Researcher: The target is a nucleotidyltransferase domain-containing protein from Bacillota, possibly just one domain of it, and the binder is a 64-residue minibinder.

Target sequence: MYVWNREGGTAVCTKNDLKTILKKITAVYRSVYGEDIVKIVLYGSYARGDYQNDPDIDVVAIVRGERQDLQERLKKVWDVSSDLELEYETIVSPTVIPFGEYEKYKDDLPYYRNIQNEGVDIVA

Starting design: NITAKIAKDNIQNFMEYAEEKVEEKRREYREAGGDPDALAEAIAAMVARLLRRLLRMLRRILSP

How does the design sit?

Modeller: Its first helix runs past the target's Arg67, Gln71, Lys75, Trp78 and Asp79. Its second presents arginines to the target's acidic Asp54, Asp56, Asp58 and Glu85. These structures and binding effects are all computed, and however believable, none is measured. Each variant builds on the best design so far and is compared with it.

Researcher: Binder Phe14 rests on target Trp78, and binder Met57 on target Thr95. What does F14P/M57I do?

Modeller: It scores far below the start. The pose shifts, hydrogen bonds to target Gln71 disappear, and the new Ile57 finds no lasting partner. Pro14 still meets the tryptophan, but proline lacks a backbone NH and probably distorts the helix.

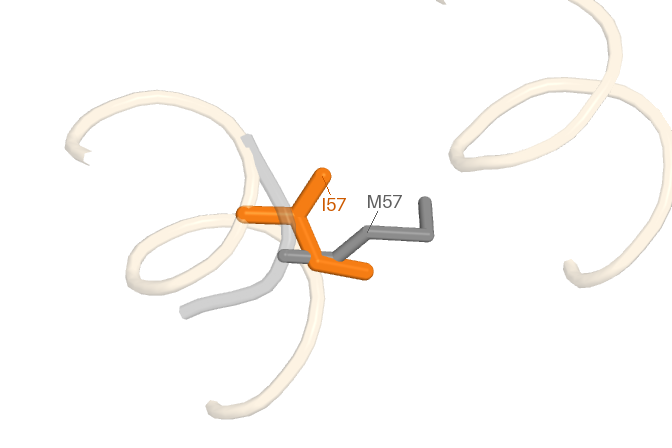
M57I, with the old binder overlaid on the new pose and no target residue near enough to draw; close-ups show old side chains in gray, new ones in orange and target residues in blue. Here and below, any dashes link polar atoms that lie close in one sampled model; only those that persist from model to model count as bonds in the text.

Researcher: And Y17P/K21R? Binder Tyr17 lies against target Lys75 and Trp78 and hydrogen-bonds to Asp79, which also pairs with binder Lys21.

Modeller: This falls far below the start, with no reliable placement on the target. Arginine keeps the charge, so the likelier cause is proline, which removes the ring and strains the helix.

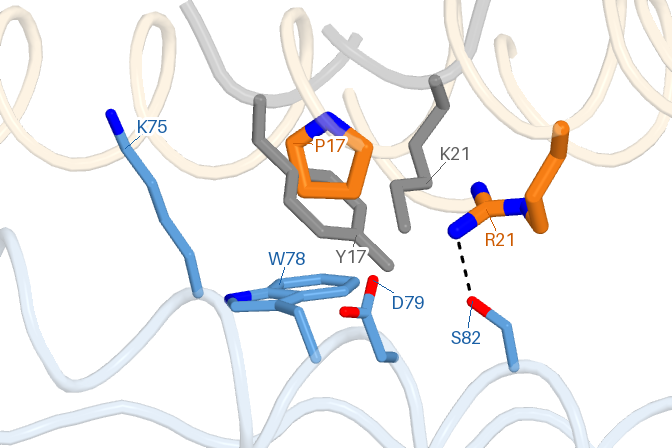
Y17P/K21R beside target Lys75, Trp78, Asp79 and Ser82.

Researcher: R56K/M57D/I61A changes the second helix. The arginine pairs with target Asp54 and Asp56, the methionine touches Thr95, and the isoleucine touches Tyr111.

Modeller: The score is far below the start's. Binder Lys56 still finds aspartates, but Asp57 only grazes the threonine and Ala61 loses the tyrosine. Giving up nonpolar packing may be the main cost.

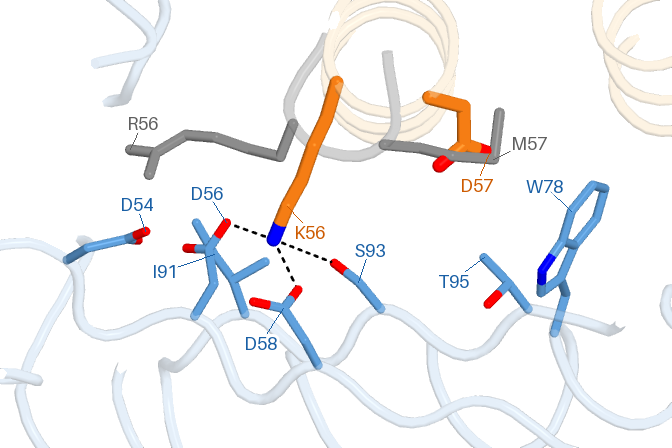
R56K/M57D near target Asp54, Asp56, Asp58 and Thr95.

Researcher: What about N13H/Y17S/R60Y? Alongside Tyr17, it replaces binder Asn13, which contacts target Gln71 and Trp78, and binder Arg60, which bridges to the aspartate cluster.

Modeller: It lands far below the start, and its position is uncertain. Both helices give up well-connected residues, so no one replacement can be blamed.

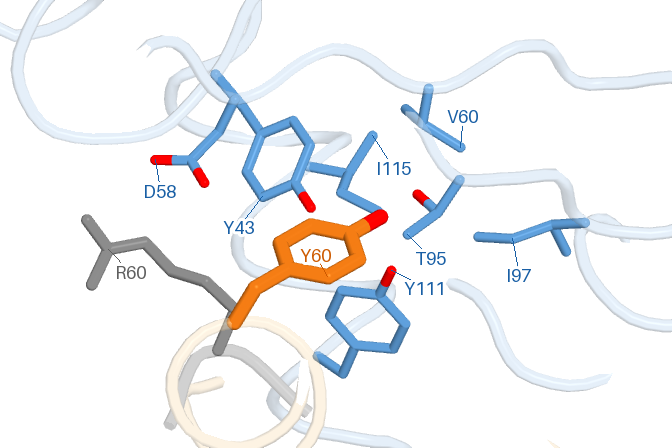
R60Y, overlaid on the earlier design's pose, near target Tyr43, Asp58 and Tyr111.

Researcher: In I2L/R56H, the isoleucine sits on target Tyr105 and Leu109, and the arginine is again the partner of Asp54 and Asp56.

Modeller: This scores above the start and becomes the best design so far. Binder Leu2 keeps the same neighbours, while His56 packs against and hydrogen-bonds to target Asp56 and Asp58. Either might fit more snugly, but their effects aren't separated.

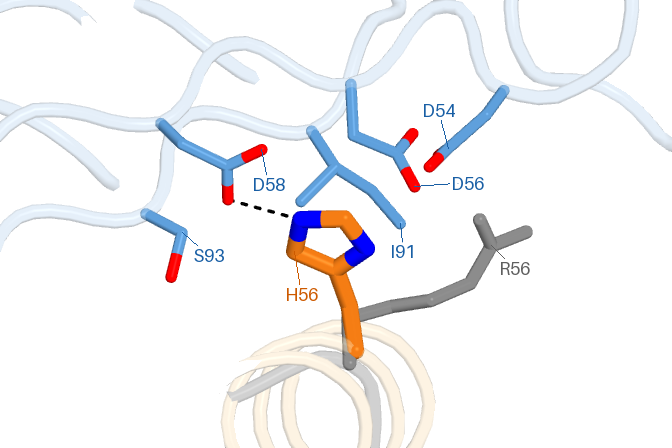
R56H among target Asp54, Asp56, Asp58 and Ile91.

Researcher: How does I6V/R49Q/P64I fare? Binder Ile6 touches target Tyr112, binder Arg49 touches Leu86, and the terminal proline only brushes the surface.

Modeller: It scores about level, so it isn't kept. Binder Val6 loosens its contact, Gln49 adds a hydrogen bond to target Glu85, and Ile64 stays free. The effects may be small or may cancel.

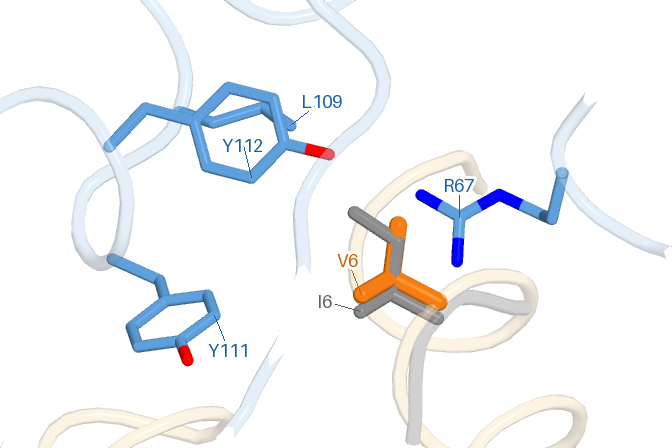
I6V near target Arg67, Leu109, Tyr111 and Tyr112.

Researcher: Take L2E/D9Y. The leucine covers target Tyr105 and Leu109, and the aspartate forms a salt bridge with Arg67 and a hydrogen bond with Gln71.

Modeller: That comes in below the best design so far. Binder Glu2 brings negative charge close to target Glu101, and Tyr9 merely leans on the arginine. Repulsion and lost polar bonds could both contribute.

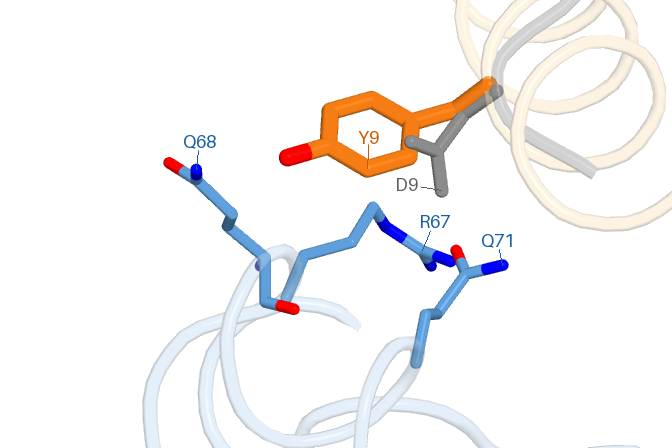
D9Y beside target Arg67, Gln68 and Gln71.

Researcher: And N13T/R53M/M57I? The asparagine bonds to target Gln71, the arginine to Ser82 and Glu85, and the methionine packs against Thr95.

Modeller: It ranks above the best design so far and takes its place. Binder Thr13 keeps a bond to Gln71, Met53 and Ile57 both reach target Trp78 and Ser93, and binder Arg52 takes over the Glu85 salt bridge. Fuller nonpolar cover of the tryptophan plausibly helps. It also suggests that proline was the trouble in F14P/M57I.

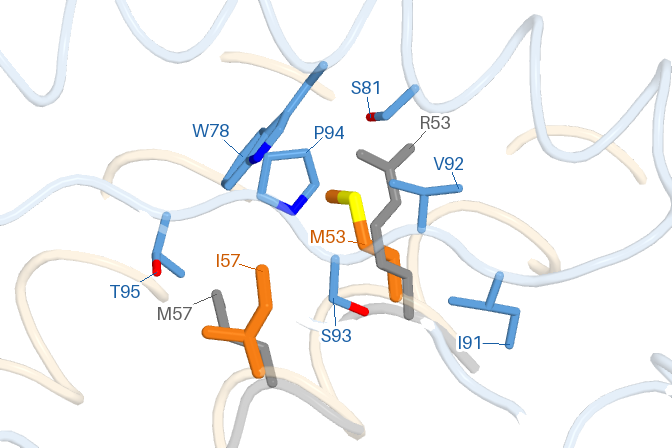
R53M/M57I near target Trp78, Ser93 and Thr95.

Researcher: I57V/R59M/I61E alters that new isoleucine, plus binder Arg59, paired with target Asp54, and binder Ile61, against Tyr111.

Modeller: The variant drops far below the best design so far. Binder Val57 retains only Thr95, Met59 loses the salt bridge, and Glu61 sets a charge against the aromatic ring. Each could hurt.

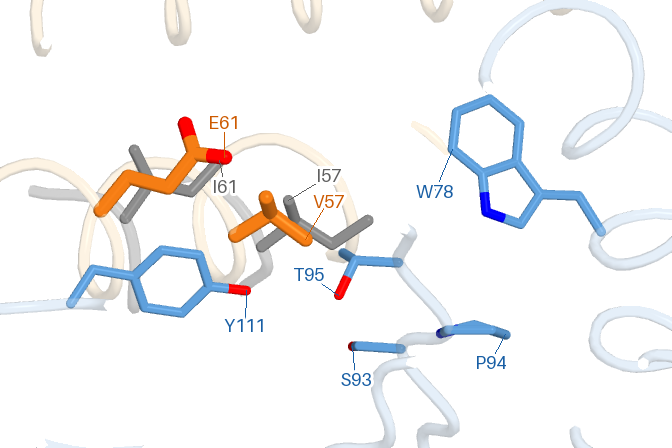
I57V/I61E near target Trp78, Thr95 and Tyr111.

Researcher: What of N10F/F14P/M53R? Binder Asn10 hydrogen-bonds to target Gln71, while the phenylalanine and methionine flank Trp78.

Modeller: It scores far below. Binder Phe10 reaches target Thr95 and Tyr111, and Arg53 regains its polar bonds, but new contacts probably can't make up for a mid-helix proline.

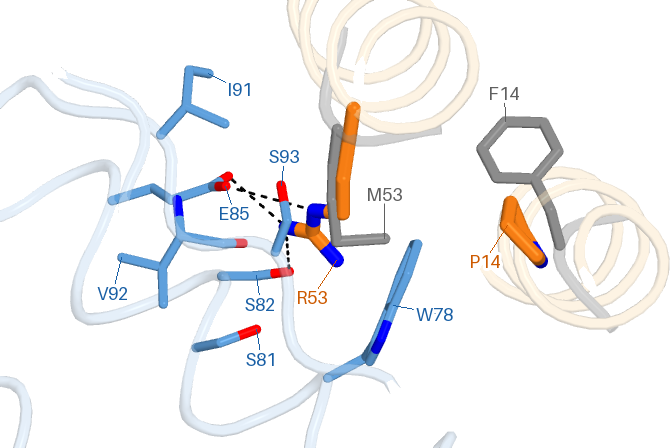
M53R/F14P near target Trp78, Ser82 and Glu85.

Researcher: In D37E/A45E/H56R, the first two residues have no regular target partner, and the histidine bonds to target Asp56 and Asp58.

Modeller: The score is essentially unchanged, and the best design so far stands. The glutamates remain unengaged, and binder Arg56 pairs with target Asp54 and Asp56. Histidine and arginine both appear to suit this acidic patch.

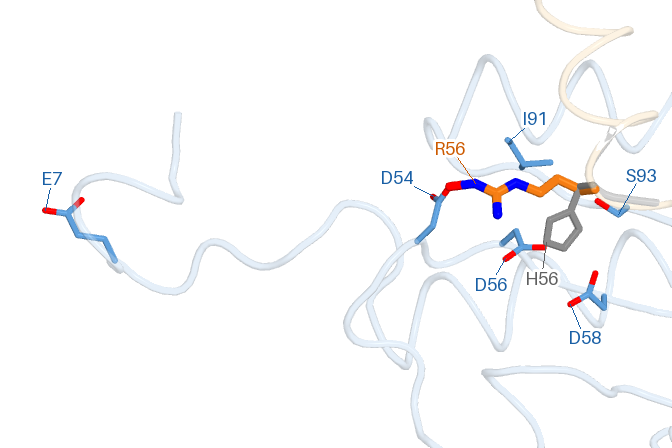
H56R among target Asp54, Asp56, Asp58 and Ile91.

Researcher: And L2M/I6V? The leucine lies on target Tyr105 and Leu109, the isoleucine now on Tyr111 and Tyr112.

Modeller: Roughly a tie, so neither is adopted. Binder Met2 also reaches target Glu101, while Val6 holds only Tyr111. This patch seems to accept several nonpolar shapes.

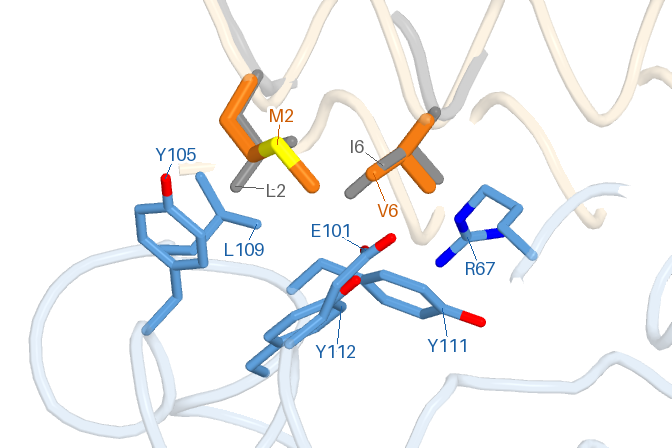
L2M/I6V near target Tyr105, Leu109, Tyr111 and Tyr112.

Researcher: With K5Y/E16T/L55H, the lysine skims target Arg67, the glutamate pairs with Lys75 close to Glu72, and the leucine has no settled contact.

Modeller: It scores about the same and is set aside. Binder Tyr5 packs on the arginine, Thr16 hydrogen-bonds to Lys75, and His55 stays clear. Losing the salt bridge may be offset by less repulsion from target Glu72.

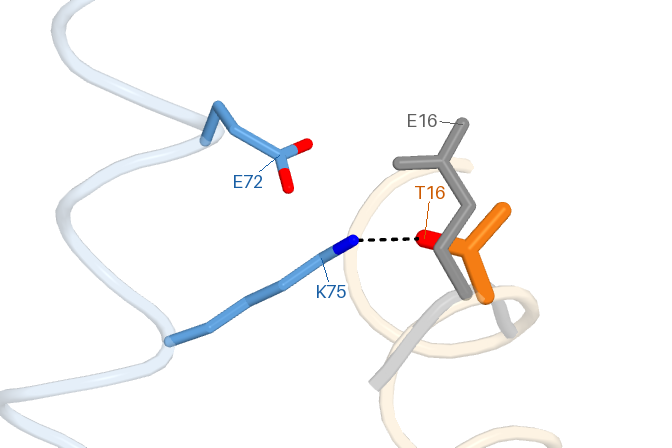
E16T beside target Glu72 and Lys75.

Researcher: Consider M53R/I57F/R60F. The first two cover target Trp78 and Ser93, and the arginine pairs with Asp54 and Asp58.

Modeller: This sits below the best design so far. Binder Arg53 still touches the tryptophan, but Phe57 leaves it, and Phe60 packs around target Tyr43 without salt bridges. A ring is probably a poor substitute for charge there.

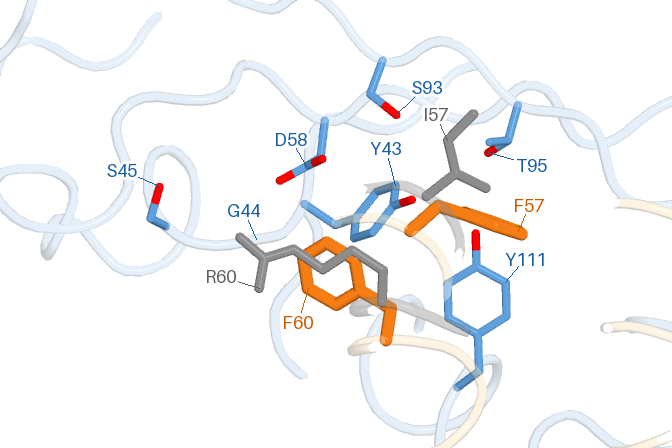
R60F/I57F near target Tyr43, Asp58, Thr95 and Tyr111.

Researcher: What happens with K21H/M53T, replacing the partner of target Asp79 and that same methionine on Trp78?

Modeller: The score slips below the best design so far. Binder His21 hardly reaches the aspartate, and Thr53 trades the tryptophan for target Glu85. Both side chains may be too short for their former roles.

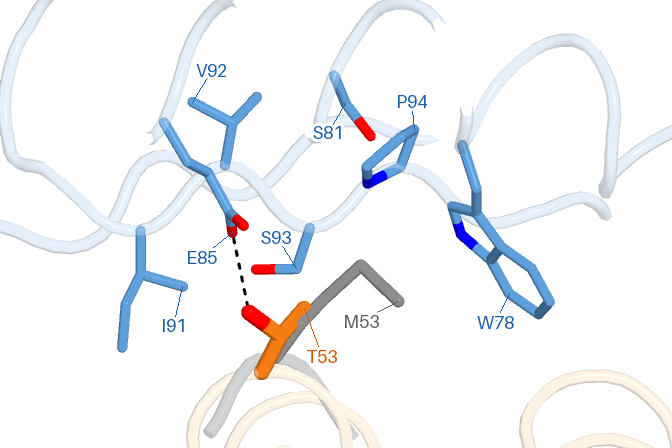
M53T near target Trp78, Glu85 and Ser93.

Researcher: I6M/D9N/R52T changes the binder residues facing target Tyr111 and Tyr112, Arg67, and Glu85, respectively.

Modeller: It scores below. Binder Met6 and Asn9 keep their neighbours, while Thr52 exchanges its salt bridge for packing on target Ile91. Removing complementary charges at positions 9 and 52 is a possible reason.

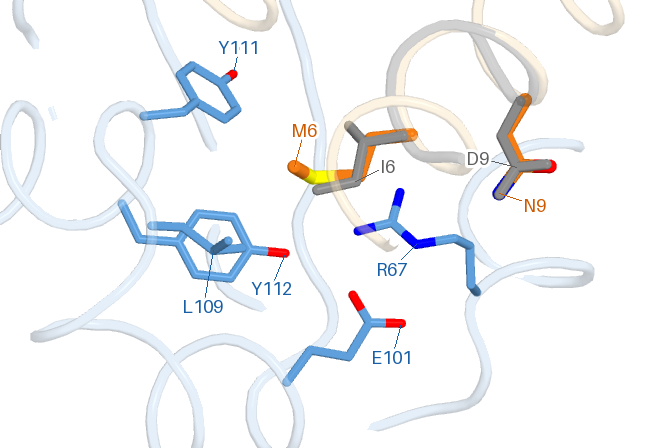
I6M/D9N near target Arg67, Tyr111 and Tyr112.

Researcher: How about Y17W/L55Q? The tyrosine spans target Lys75, Trp78 and Asp79, and the leucine is unengaged.

Modeller: It about matches the best design so far, without displacing it. Binder Trp17 preserves packing on Lys75 and Trp78 and a hydrogen bond to Asp79, while Gln55 stays free. A large ring with a donor seems sufficient.

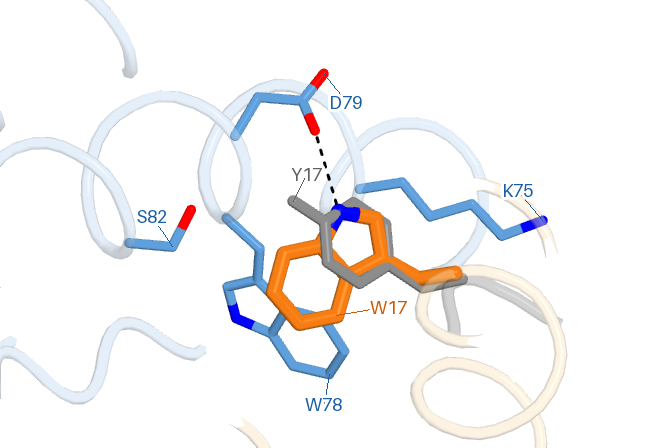
Y17W beside target Lys75, Trp78, Asp79 and Ser82.

Researcher: In F14I/I61F, the phenylalanine rests on target Trp78 and the isoleucine on Tyr111.

Modeller: That scores far below. Both replacements keep their partners, though binder Ile6 loses target Tyr111 and Tyr112. The contacts don't fully explain so large a drop, but shape may matter at these positions.

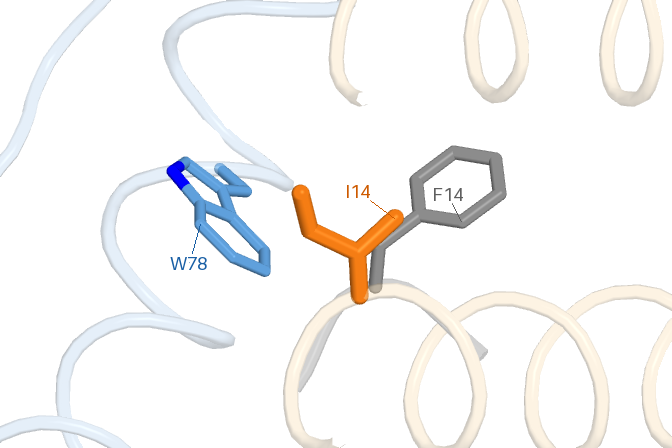
F14I beside target Trp78.

Researcher: And D9L/Y17Q, where the aspartate lies against target Arg67 and the tyrosine against Lys75, Trp78 and Asp79?

Modeller: It ends up far below. Binder Leu9 packs on Arg67 and Gln71, and Gln17 still bonds to Asp79. Glutamine may lack the broad surface that tyrosine and tryptophan offer, though the lost charge at position 9 could also count.

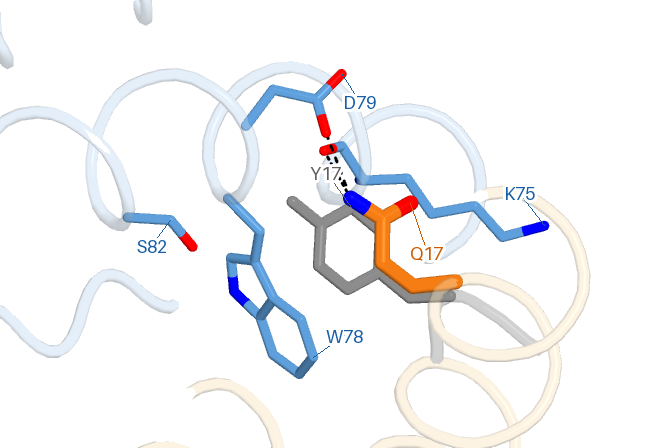
Y17Q beside target Lys75, Trp78, Asp79 and Ser82.

Researcher: Which design is best overall?

Modeller: The one carrying I2L/N13T/R53M/R56H/M57I, which scores above the start and has a confidently predicted interface.

Final design: NLTAKIAKDNIQTFMEYAEEKVEEKRREYREAGGDPDALAEAIAAMVARLLRMLLHILRRILSP

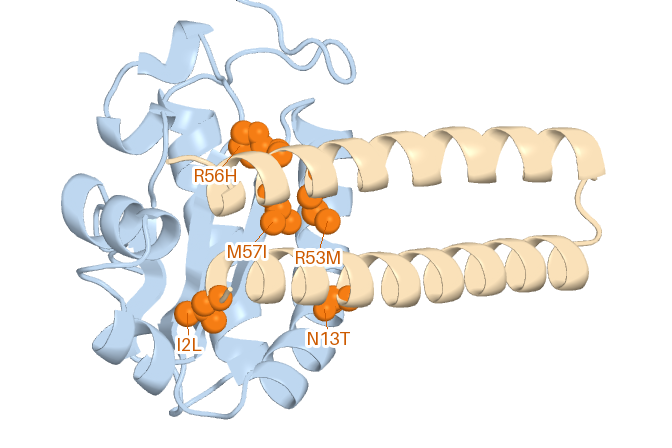
The final complex, with the target pale blue, the binder pale orange and side chains that differ from the start as orange spheres.

Researcher: So what does this target want from a binder?

Modeller: Replacements came in groups, so individual preferences are inferred. The predictions favor surrounding target Trp78 with binder Thr13, Phe14, Met53, Ile57 and a tyrosine or tryptophan at 17. They favor nonpolar residues at binder positions 2 and 6 against the target's tyrosines, and isoleucine at 61 against Tyr111.

Around that core, they favor histidine or arginine at binder position 56 and arginines at 59 and 60 for the aspartate cluster. Binder Asp9, Lys21 and Arg52 complement target Arg67, Asp79 and Glu85, while Asn10 and Thr13 bond to target Gln71. Binder positions 37, 45 and 55 look tolerant. The things to avoid are proline within the first helix, losing the ring at 14 or 17, aromatics at 60 or 61, and acidic residues at 2, 57 or 61.